User: My target is a ferredoxin from a Candidatus Woesearchaeota archaeon, and my binder is a nanobody.

Target: MTEHEHEAVQQPVQGQKPEHKEESAPVAGKRYKVIFERPGCIGAAACAAVAPQFWEIVSDGKADLTGAKRLQNNEIHELEIDEKDLAVMKDAAEACPVTVIHIEDKKTGKRII

Starting design: EVQLVESGGGLVQPGGSLRLSCVGSGRSLNNADIGWYRQAPGQEPEFLARIFRLGAPTYADSVKGRFTISRDLAKSTVYLQMDYLKPEDTAVYYCNAQDENPEDDAWGQGTQVTVSS

Here is the predicted structure of the unmutated complex.
């Protein structure tokens, strides 16, 4: 409030009653989305070593994300995953030396990695 | 520190289009992940779209197919093109910038979009 003291936009700071969105939400699918920017992949294979159930290095020397929807002429792979797979996918993303594996929380819109 | 400024909002008829812009003052947004969100009165903020630093876009299911996020590196500007607008799209639209510290979100002041006949 005081940080907004100057009116900034209109003083209704966190006075908006927050409510947790546990209402069975529109998340009819799996909660997390993995986004892989394939053109940046250098074939380091750390992702496949960490999570071989999701990542495979293929004949052009780059990774494929198993089961993913392939967009933009194979330049983007997207895969939805459940909570149970989040930890291993996050480990794979953290191991990628060029940081081209991203994870979003679909419920909140936050970028996890 | 970066300050973000949204622009391009306004009044439009149902079925119309608007293009919103997001620029950073003080530093370029070209190295940040940029997201767009909206909030209507009495509602929680809703994520709409994000463009990652390397250029891949992603969209909330509610707007996929109607909204397009893009980046113009020469102008250091991120755009949200909104097509087929509906009265339900009426809200204040915000961009934000994130880097590796997710708690350091920087938000702009917002731009009003009103879709009404």
């Amino acid at each position: 409030m005081t940080e907004h003291e100057h009116e900034a936009v209109q003083q209704p700071v966190q006075g908006q009653k927050p409510e947790h969105k546990e209402e069975s939400a529109p998340v009819a699918g799996k909660r997390y989305k993995v986004i892989f920017e394939r053109p940046g992949c250098i074939g380091a294979a750390a992702c496949a070593a960490v999570a071989p159930q999701f990542w495979e290095i293929v004949s052009d020397g780059k990774a494929d994300l198993t089961g993913a929807k392939r967009l933009q002429n194979n330049e983007i792979h997207e895969l939805e995953i459940d909570e149970k797979d989040l930890a291993v996918m996050k480990d794979a993303a953290e191991a990628c030396p060029v940081t081209v594996i991203h994870i979003e929380d679909k419920k909140t819109g936050k970028r996890i990695i | 520190e970066v300050q973000l400024v949204e622009s391009g909002g306004g009044l439009v008829q149902p079925g119309g289009s608007l293009r919103l812009s997001c620029v950073g003052s003080g530093r370029s947004l070209n190295n940040a992940d940029i997201g767009w969100y909206r909030q209507a009165p009495g509602q929680e903020p809703e994520f709409l779209a994000r463009i990652f630093r390397l250029g891949a876009p992603t969209y909330a299911d509610s707007v996929k197919g109607r909204f397009t996020i893009s980046r113009d590196l020469a102008k250091s500007t991120v755009y949200l093109q909104m097509d087929y607008l509906k009265p339900e799209d009426t809200a204040v639209y915000y961009c934000n910038a994130q880097d590796e510290n997710p708690e350091d979100d920087a938000w702009g002041q917002g731009t009003q979009v009103t879709v009404s006949s």

How does the starting design sit?

Advisor: All structures and outcomes here are computed rather than measured. Numbering runs sequentially along each chain, not by an antibody scheme.

The binder's CDR2 lies against the target's strands. Its F52 rests on the target's I35, H102 and E104, while L54, G55 and A56 meet the target's E37. Binder R50 forms a salt bridge with target E104, and binder T58 hydrogen-bonds to the same glutamate. In a nearby target loop, G109 touches the binder's F47 and R50, and R111 is held by D33 of CDR1 and the backbone of D99 in CDR3.

User: Is binding worse or better with D99Y?

Advisor: Neither; predicted binding is about the same. This CDR3 position loses its backbone hydrogen bond to the target's R111, which the tyrosine only grazes. The pose shifts and binder R53 gains a hydrogen bond to the backbone of target V98, perhaps offsetting the loss. D99 stays.

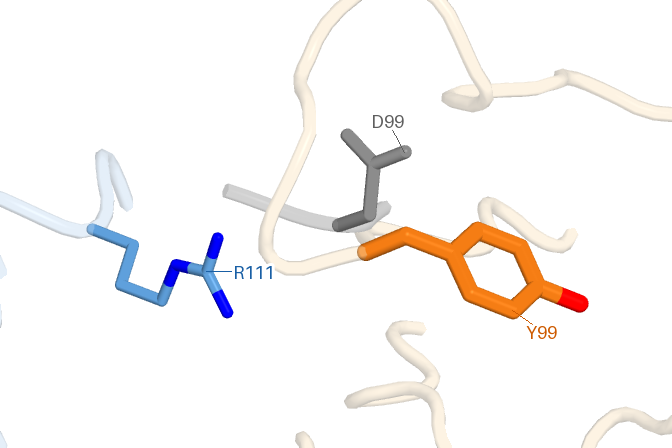
D99Y beside the target's R111, with the old side chain gray, the new one orange and target residues blue. Dashes in these pictures mark polar contacts in a single prediction; the text goes by what most predictions agree on, which may be fewer bonds.

User: How does Q98W compare with the best design so far?

Advisor: It probably matches it. The CDR3 glutamine only brushes the target's R111, whereas tryptophan lies against it in a shifted pose. Aromatic rings often pair well with arginine, but this contact brings no predicted gain, so Q98 stays.

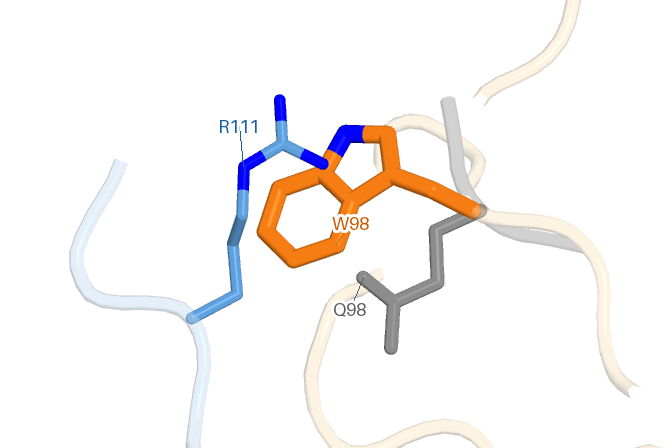
Q98W near the target's R111, with the old binder laid onto the new pose.

User: Give me a call on F52N: keep, cut, or indifferent?

Advisor: Cut; predicted binding is far worse. The CDR2 phenylalanine covers the target's I35, H102 and E104, and with asparagine the variant has no reliable pose. A small polar side chain probably cannot replace that broad ring.

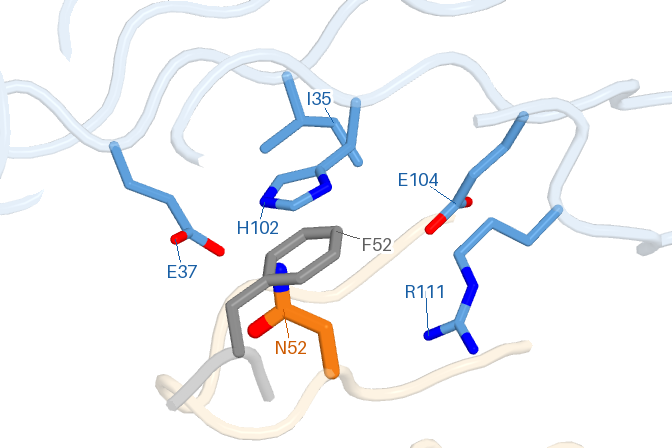
F52N with the target's I35, E37, H102, E104 and R111.

User: Does G55D make binding worse or better?

Advisor: Worse, by prediction, so it is dropped. The CDR2 glycine hydrogen-bonds through its backbone to the target's E37, while the variant cannot be placed with confidence. Aspartate may be repelled by E37, or the loop may need glycine's flexibility.

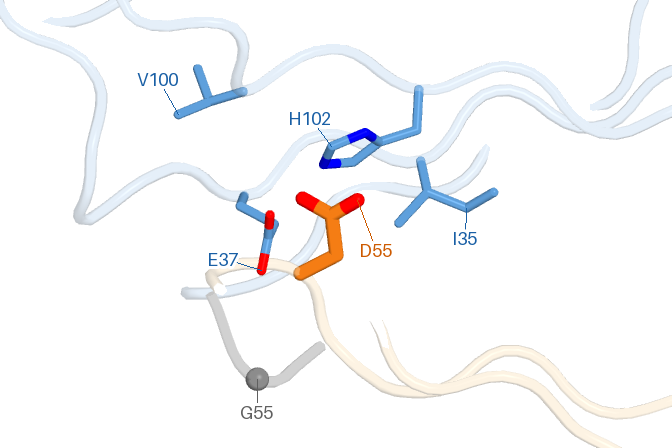
G55D laid onto the earlier design's pose, with the target's I35, E37, V100 and H102.

User: Evaluate L54E against the best design so far.

Advisor: It is expected to perform about equally. Like leucine, the glutamate in CDR2 rests on the target's E37, bringing like charges together, but it also hydrogen-bonds to target T99. The pose shifts and adds framework contacts: binder Q39 with target E19, binder P45 with target H20, and a salt bridge from binder K64 to target E78. Gains and repulsion may cancel. L54 stays.

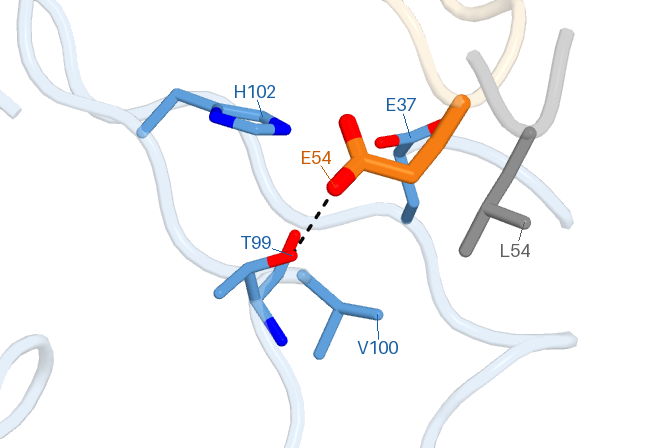
L54E with the target's E37, T99, V100 and H102.

User: Keep, cut, or indifferent on F52H?

Advisor: Cut; modelled binding worsens. No dependable pose remains in place of phenylalanine's contacts with the target's I35, H102 and E104. Histidine is smaller and more polar, which suggests that a ring alone is not enough.

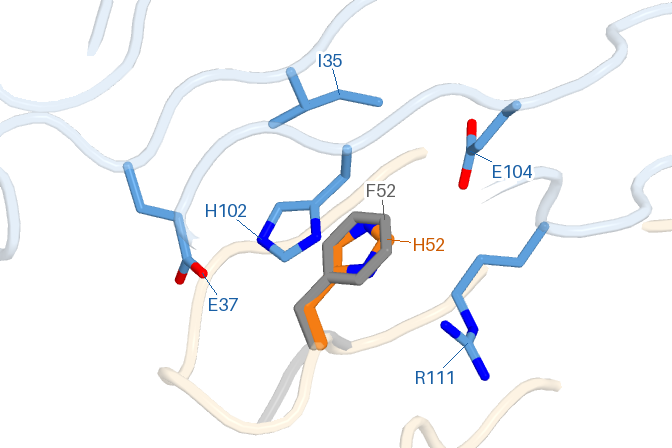
F52H laid onto the earlier design's pose, with the target's I35, E37, H102, E104 and R111.

User: Is binding worse or better with R50L?

Advisor: Far worse in the prediction, so R50 stays. This CDR2 arginine makes a salt bridge to the target's E104 and a hydrogen bond to the backbone of target G109. Leucine's side chain can make neither, a likely reason the variant finds no convincing pose.

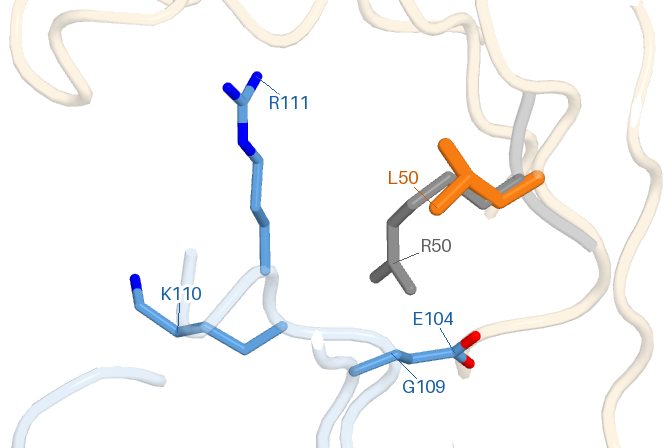
R50L with the target's E104, G109, K110 and R111.

User: How does Q98Y measure up to the best design so far?

Advisor: It probably ties with it. Like tryptophan, tyrosine turns a glancing touch on the target's R111 into real packing, and binder R53 gains a hydrogen bond to the backbone of target V98. Neither aromatic pays off here, so Q98 remains.

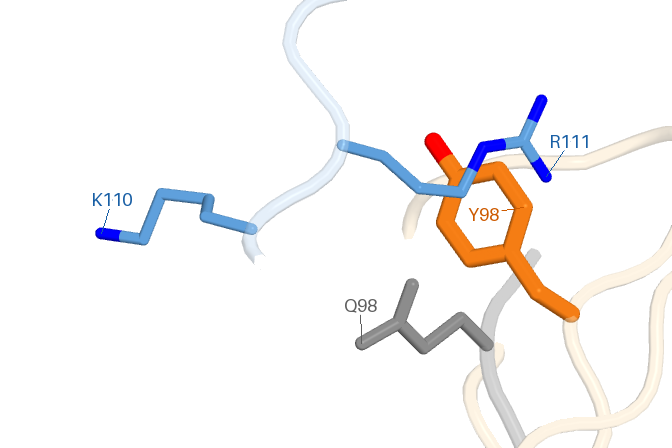
Q98Y beside the target's K110 and R111.

User: What is the call on P57T?

Advisor: Indifferent; predicted binding is flat, and P57 stays. The CDR2 proline skims the target's I76 and E78, and threonine skims only E78. The pose moves, bringing binder Q39, E44 and P45 against the target's E19 and K21, without net benefit. This position seems peripheral.

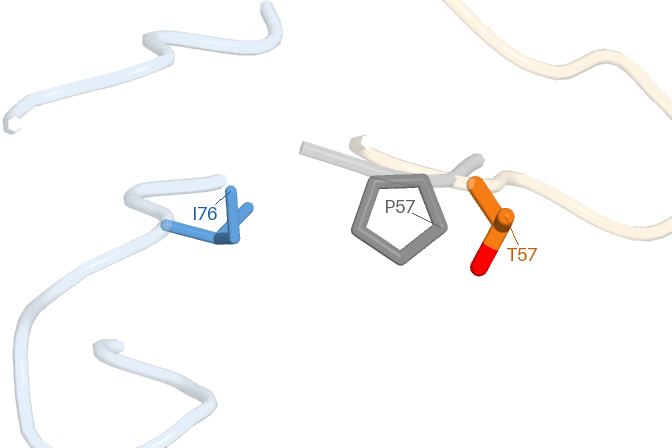
P57T beside the target's I76.

User: Is R50S worse or better for binding?

Advisor: Worse, as computed, and it is dropped. The variant's pose is uncertain. Serine can hydrogen-bond, but it is uncharged and probably too short to replace arginine's links to the target's E104 and G109.

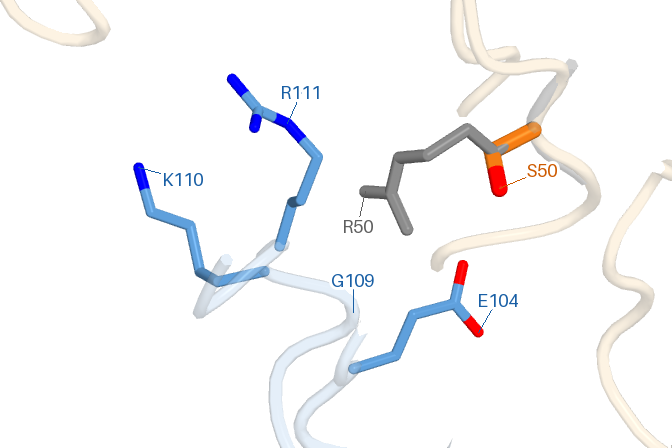
R50S laid onto the earlier design's pose, with the target's E104, G109, K110 and R111.

User: Evaluate R50P against the best design so far.

Advisor: It is predicted to fall far short, so R50 stays. Again no trustworthy pose emerges. Proline may distort the binder's strand, but what it shares with leucine and serine is the lack of a long, positive side chain for the target's E104 and G109.

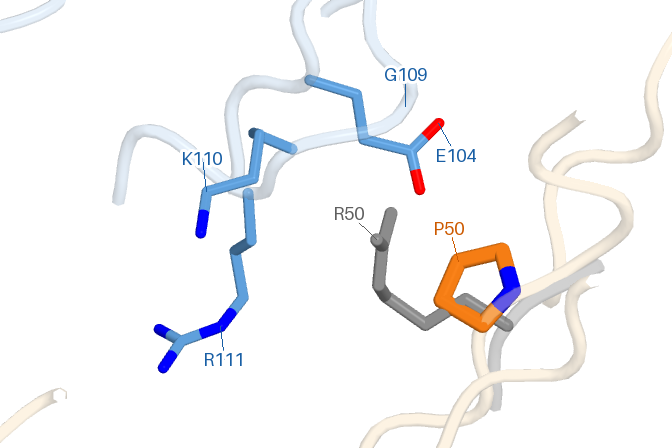
R50P laid onto the earlier design's pose, with the target's E104, G109, K110 and R111.

User: Keep, cut, or indifferent on E100Y?

Advisor: Keep; predicted binding improves, making this the best design so far. The CDR3 glutamate has no consistent target contact, while tyrosine lightly touches the target's T99 and R111. Binder R50 also comes to rest on R111. Such light contacts do not fully explain the gain; removing a negative charge facing a fairly acidic surface may contribute.

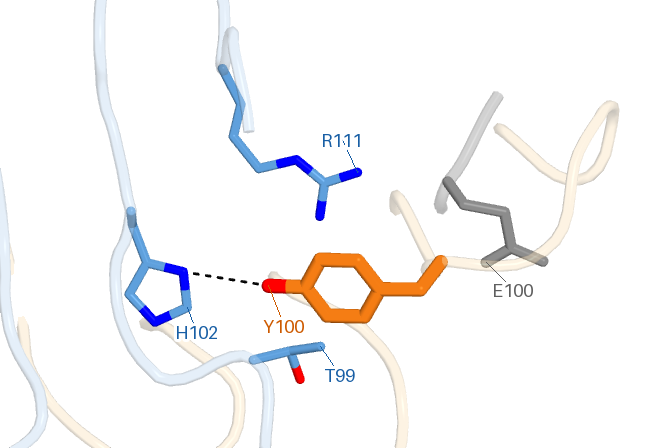
E100Y with the target's T99, H102 and R111.

User: With E100Y in place, is binding worse or better with R53Y?

Advisor: Worse, according to the prediction. Tyrosine at this CDR2 position keeps arginine's hydrogen bond to the backbone of target V98, adds one to target T99 and leans on target H102. Binder Q98 gains a hydrogen bond to the target's R111, though binder F52 loses its packing there. That loss or the missing positive charge may matter, but the contacts do not settle it. R53 stays.

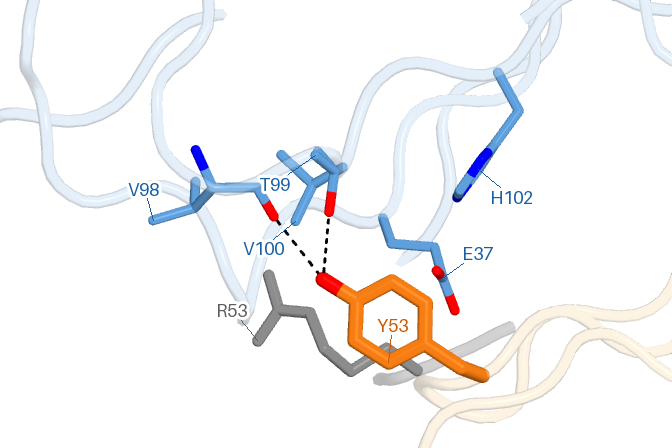
R53Y with the target's E37, V98, T99, V100 and H102.

User: How does D33H compare with the best design so far?

Advisor: It probably outperforms it, and is carried forward with E100Y. The CDR1 aspartate's salt bridge to the target's R111 gives way to histidine packing against that arginine. The pose shifts, and both binder Q98 and the backbone of binder Y100 gain hydrogen bonds to R111. These gains apparently outweigh the lost salt bridge and a new like-charge approach between binder K64 and target K33.

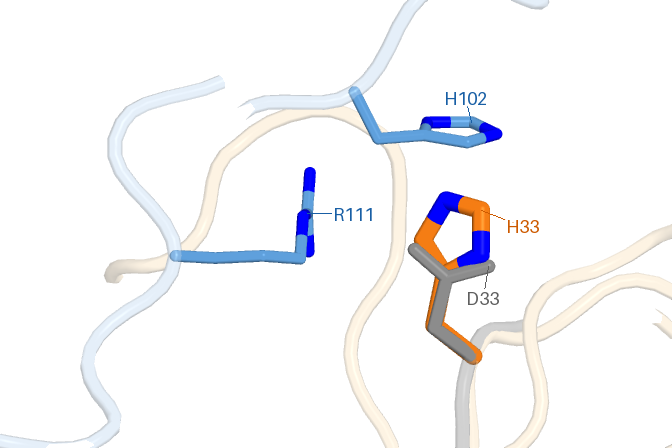
D33H with the target's H102 and R111, the old binder laid onto the new pose.

User: Give me a call on F52Q.

Advisor: Cut; expected binding is far worse. In the best design so far, F52 spans the target's I35, E37, H102, E104 and R111. Glutamine leaves no credible pose. It is longer than asparagine but likewise lacks a broad nonpolar face, which probably explains both results.

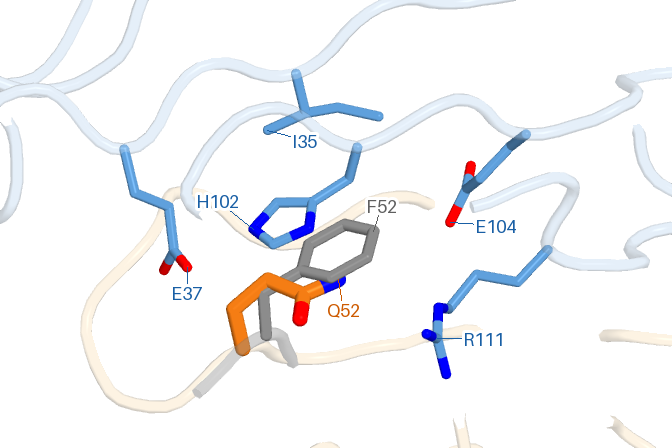
F52Q laid onto the earlier design's pose, with the target's I35, E37, H102, E104 and R111.

User: Is binding worse or better with F52Y?

Advisor: Better, by prediction, so it joins E100Y+D33H in the best design so far. The pose shifts, but tyrosine keeps the packing on the target's I35, E37, H102, E104 and R111 and adds a hydrogen bond to E104. Its hydroxyl seems to supply a polar partner without sacrificing the ring.

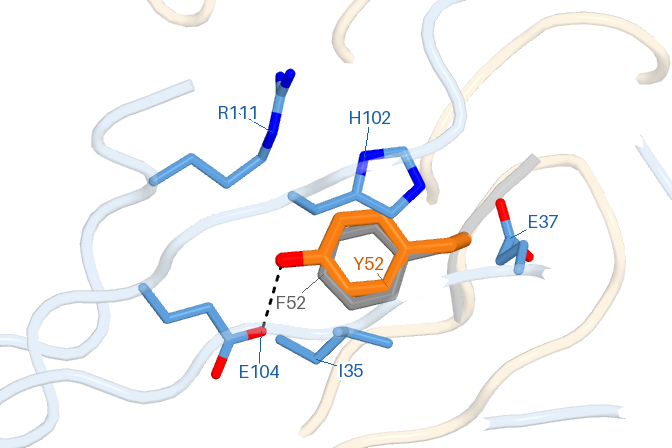
F52Y with the target's I35, E37, H102, E104 and R111, the old binder laid onto the new pose.

User: Evaluate Y52L against the best design so far.

Advisor: It probably underperforms it, so Y52 stays. In a shifted pose, leucine still reaches the target's I35 and H102 but loses E37, R111 and E104, hydrogen bond included. Hydrophobicity alone appears insufficient without the ring's breadth.

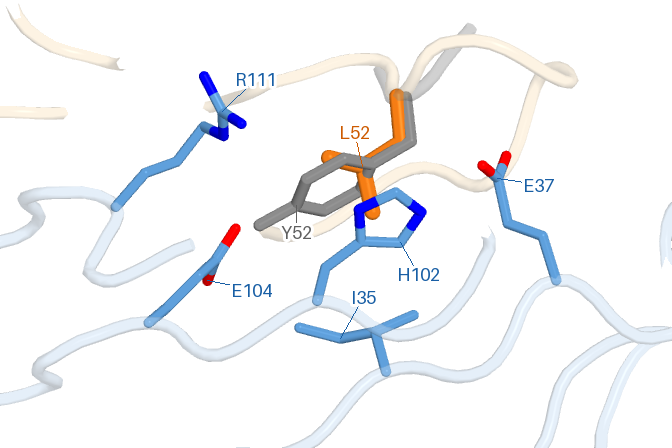
Y52L with the target's I35, E37, H102, E104 and R111.

User: Which design is best overall?

Advisor: The one carrying D33H+F52Y+E100Y. It is predicted to bind far better than the start, with a confidently modelled interface.

Final design: EVQLVESGGGLVQPGGSLRLSCVGSGRSLNNAHIGWYRQAPGQEPEFLARIYRLGAPTYADSVKGRFTISRDLAKSTVYLQMDYLKPEDTAVYYCNAQDYNPEDDAWGQGTQVTVSS

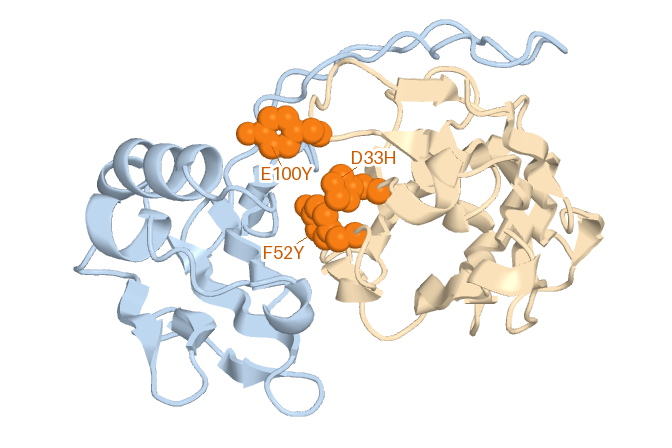
The whole final complex, with the target pale blue, the binder pale orange and the side chains that differ from the start as orange spheres.

User: What does this target want from a binder?

Advisor: The predictions favor an interface centered on CDR2. Binder position 52 wants a broad aromatic ring over the target's I35, E37, H102, E104 and R111, preferably tyrosine, which also hydrogen-bonds to E104. Position 50 wants arginine for the target's E104 and G109. Glycine suits position 55, where the binder's backbone meets target E37, and arginine is preferred to tyrosine at 53.

Around the target's R111, the predictions favor packing and hydrogen bonds over the original salt bridge, with histidine at binder position 33 and tyrosine at 100. In the final design, that tyrosine also rests on the target's T99 and I113.

They argue against smaller or nonaromatic side chains at binder position 52, losing R50, and aspartate at 55. The mutations tried at 54, 57, 98 and 99 make little predicted difference, so an added contact is not in itself a sign of a better design.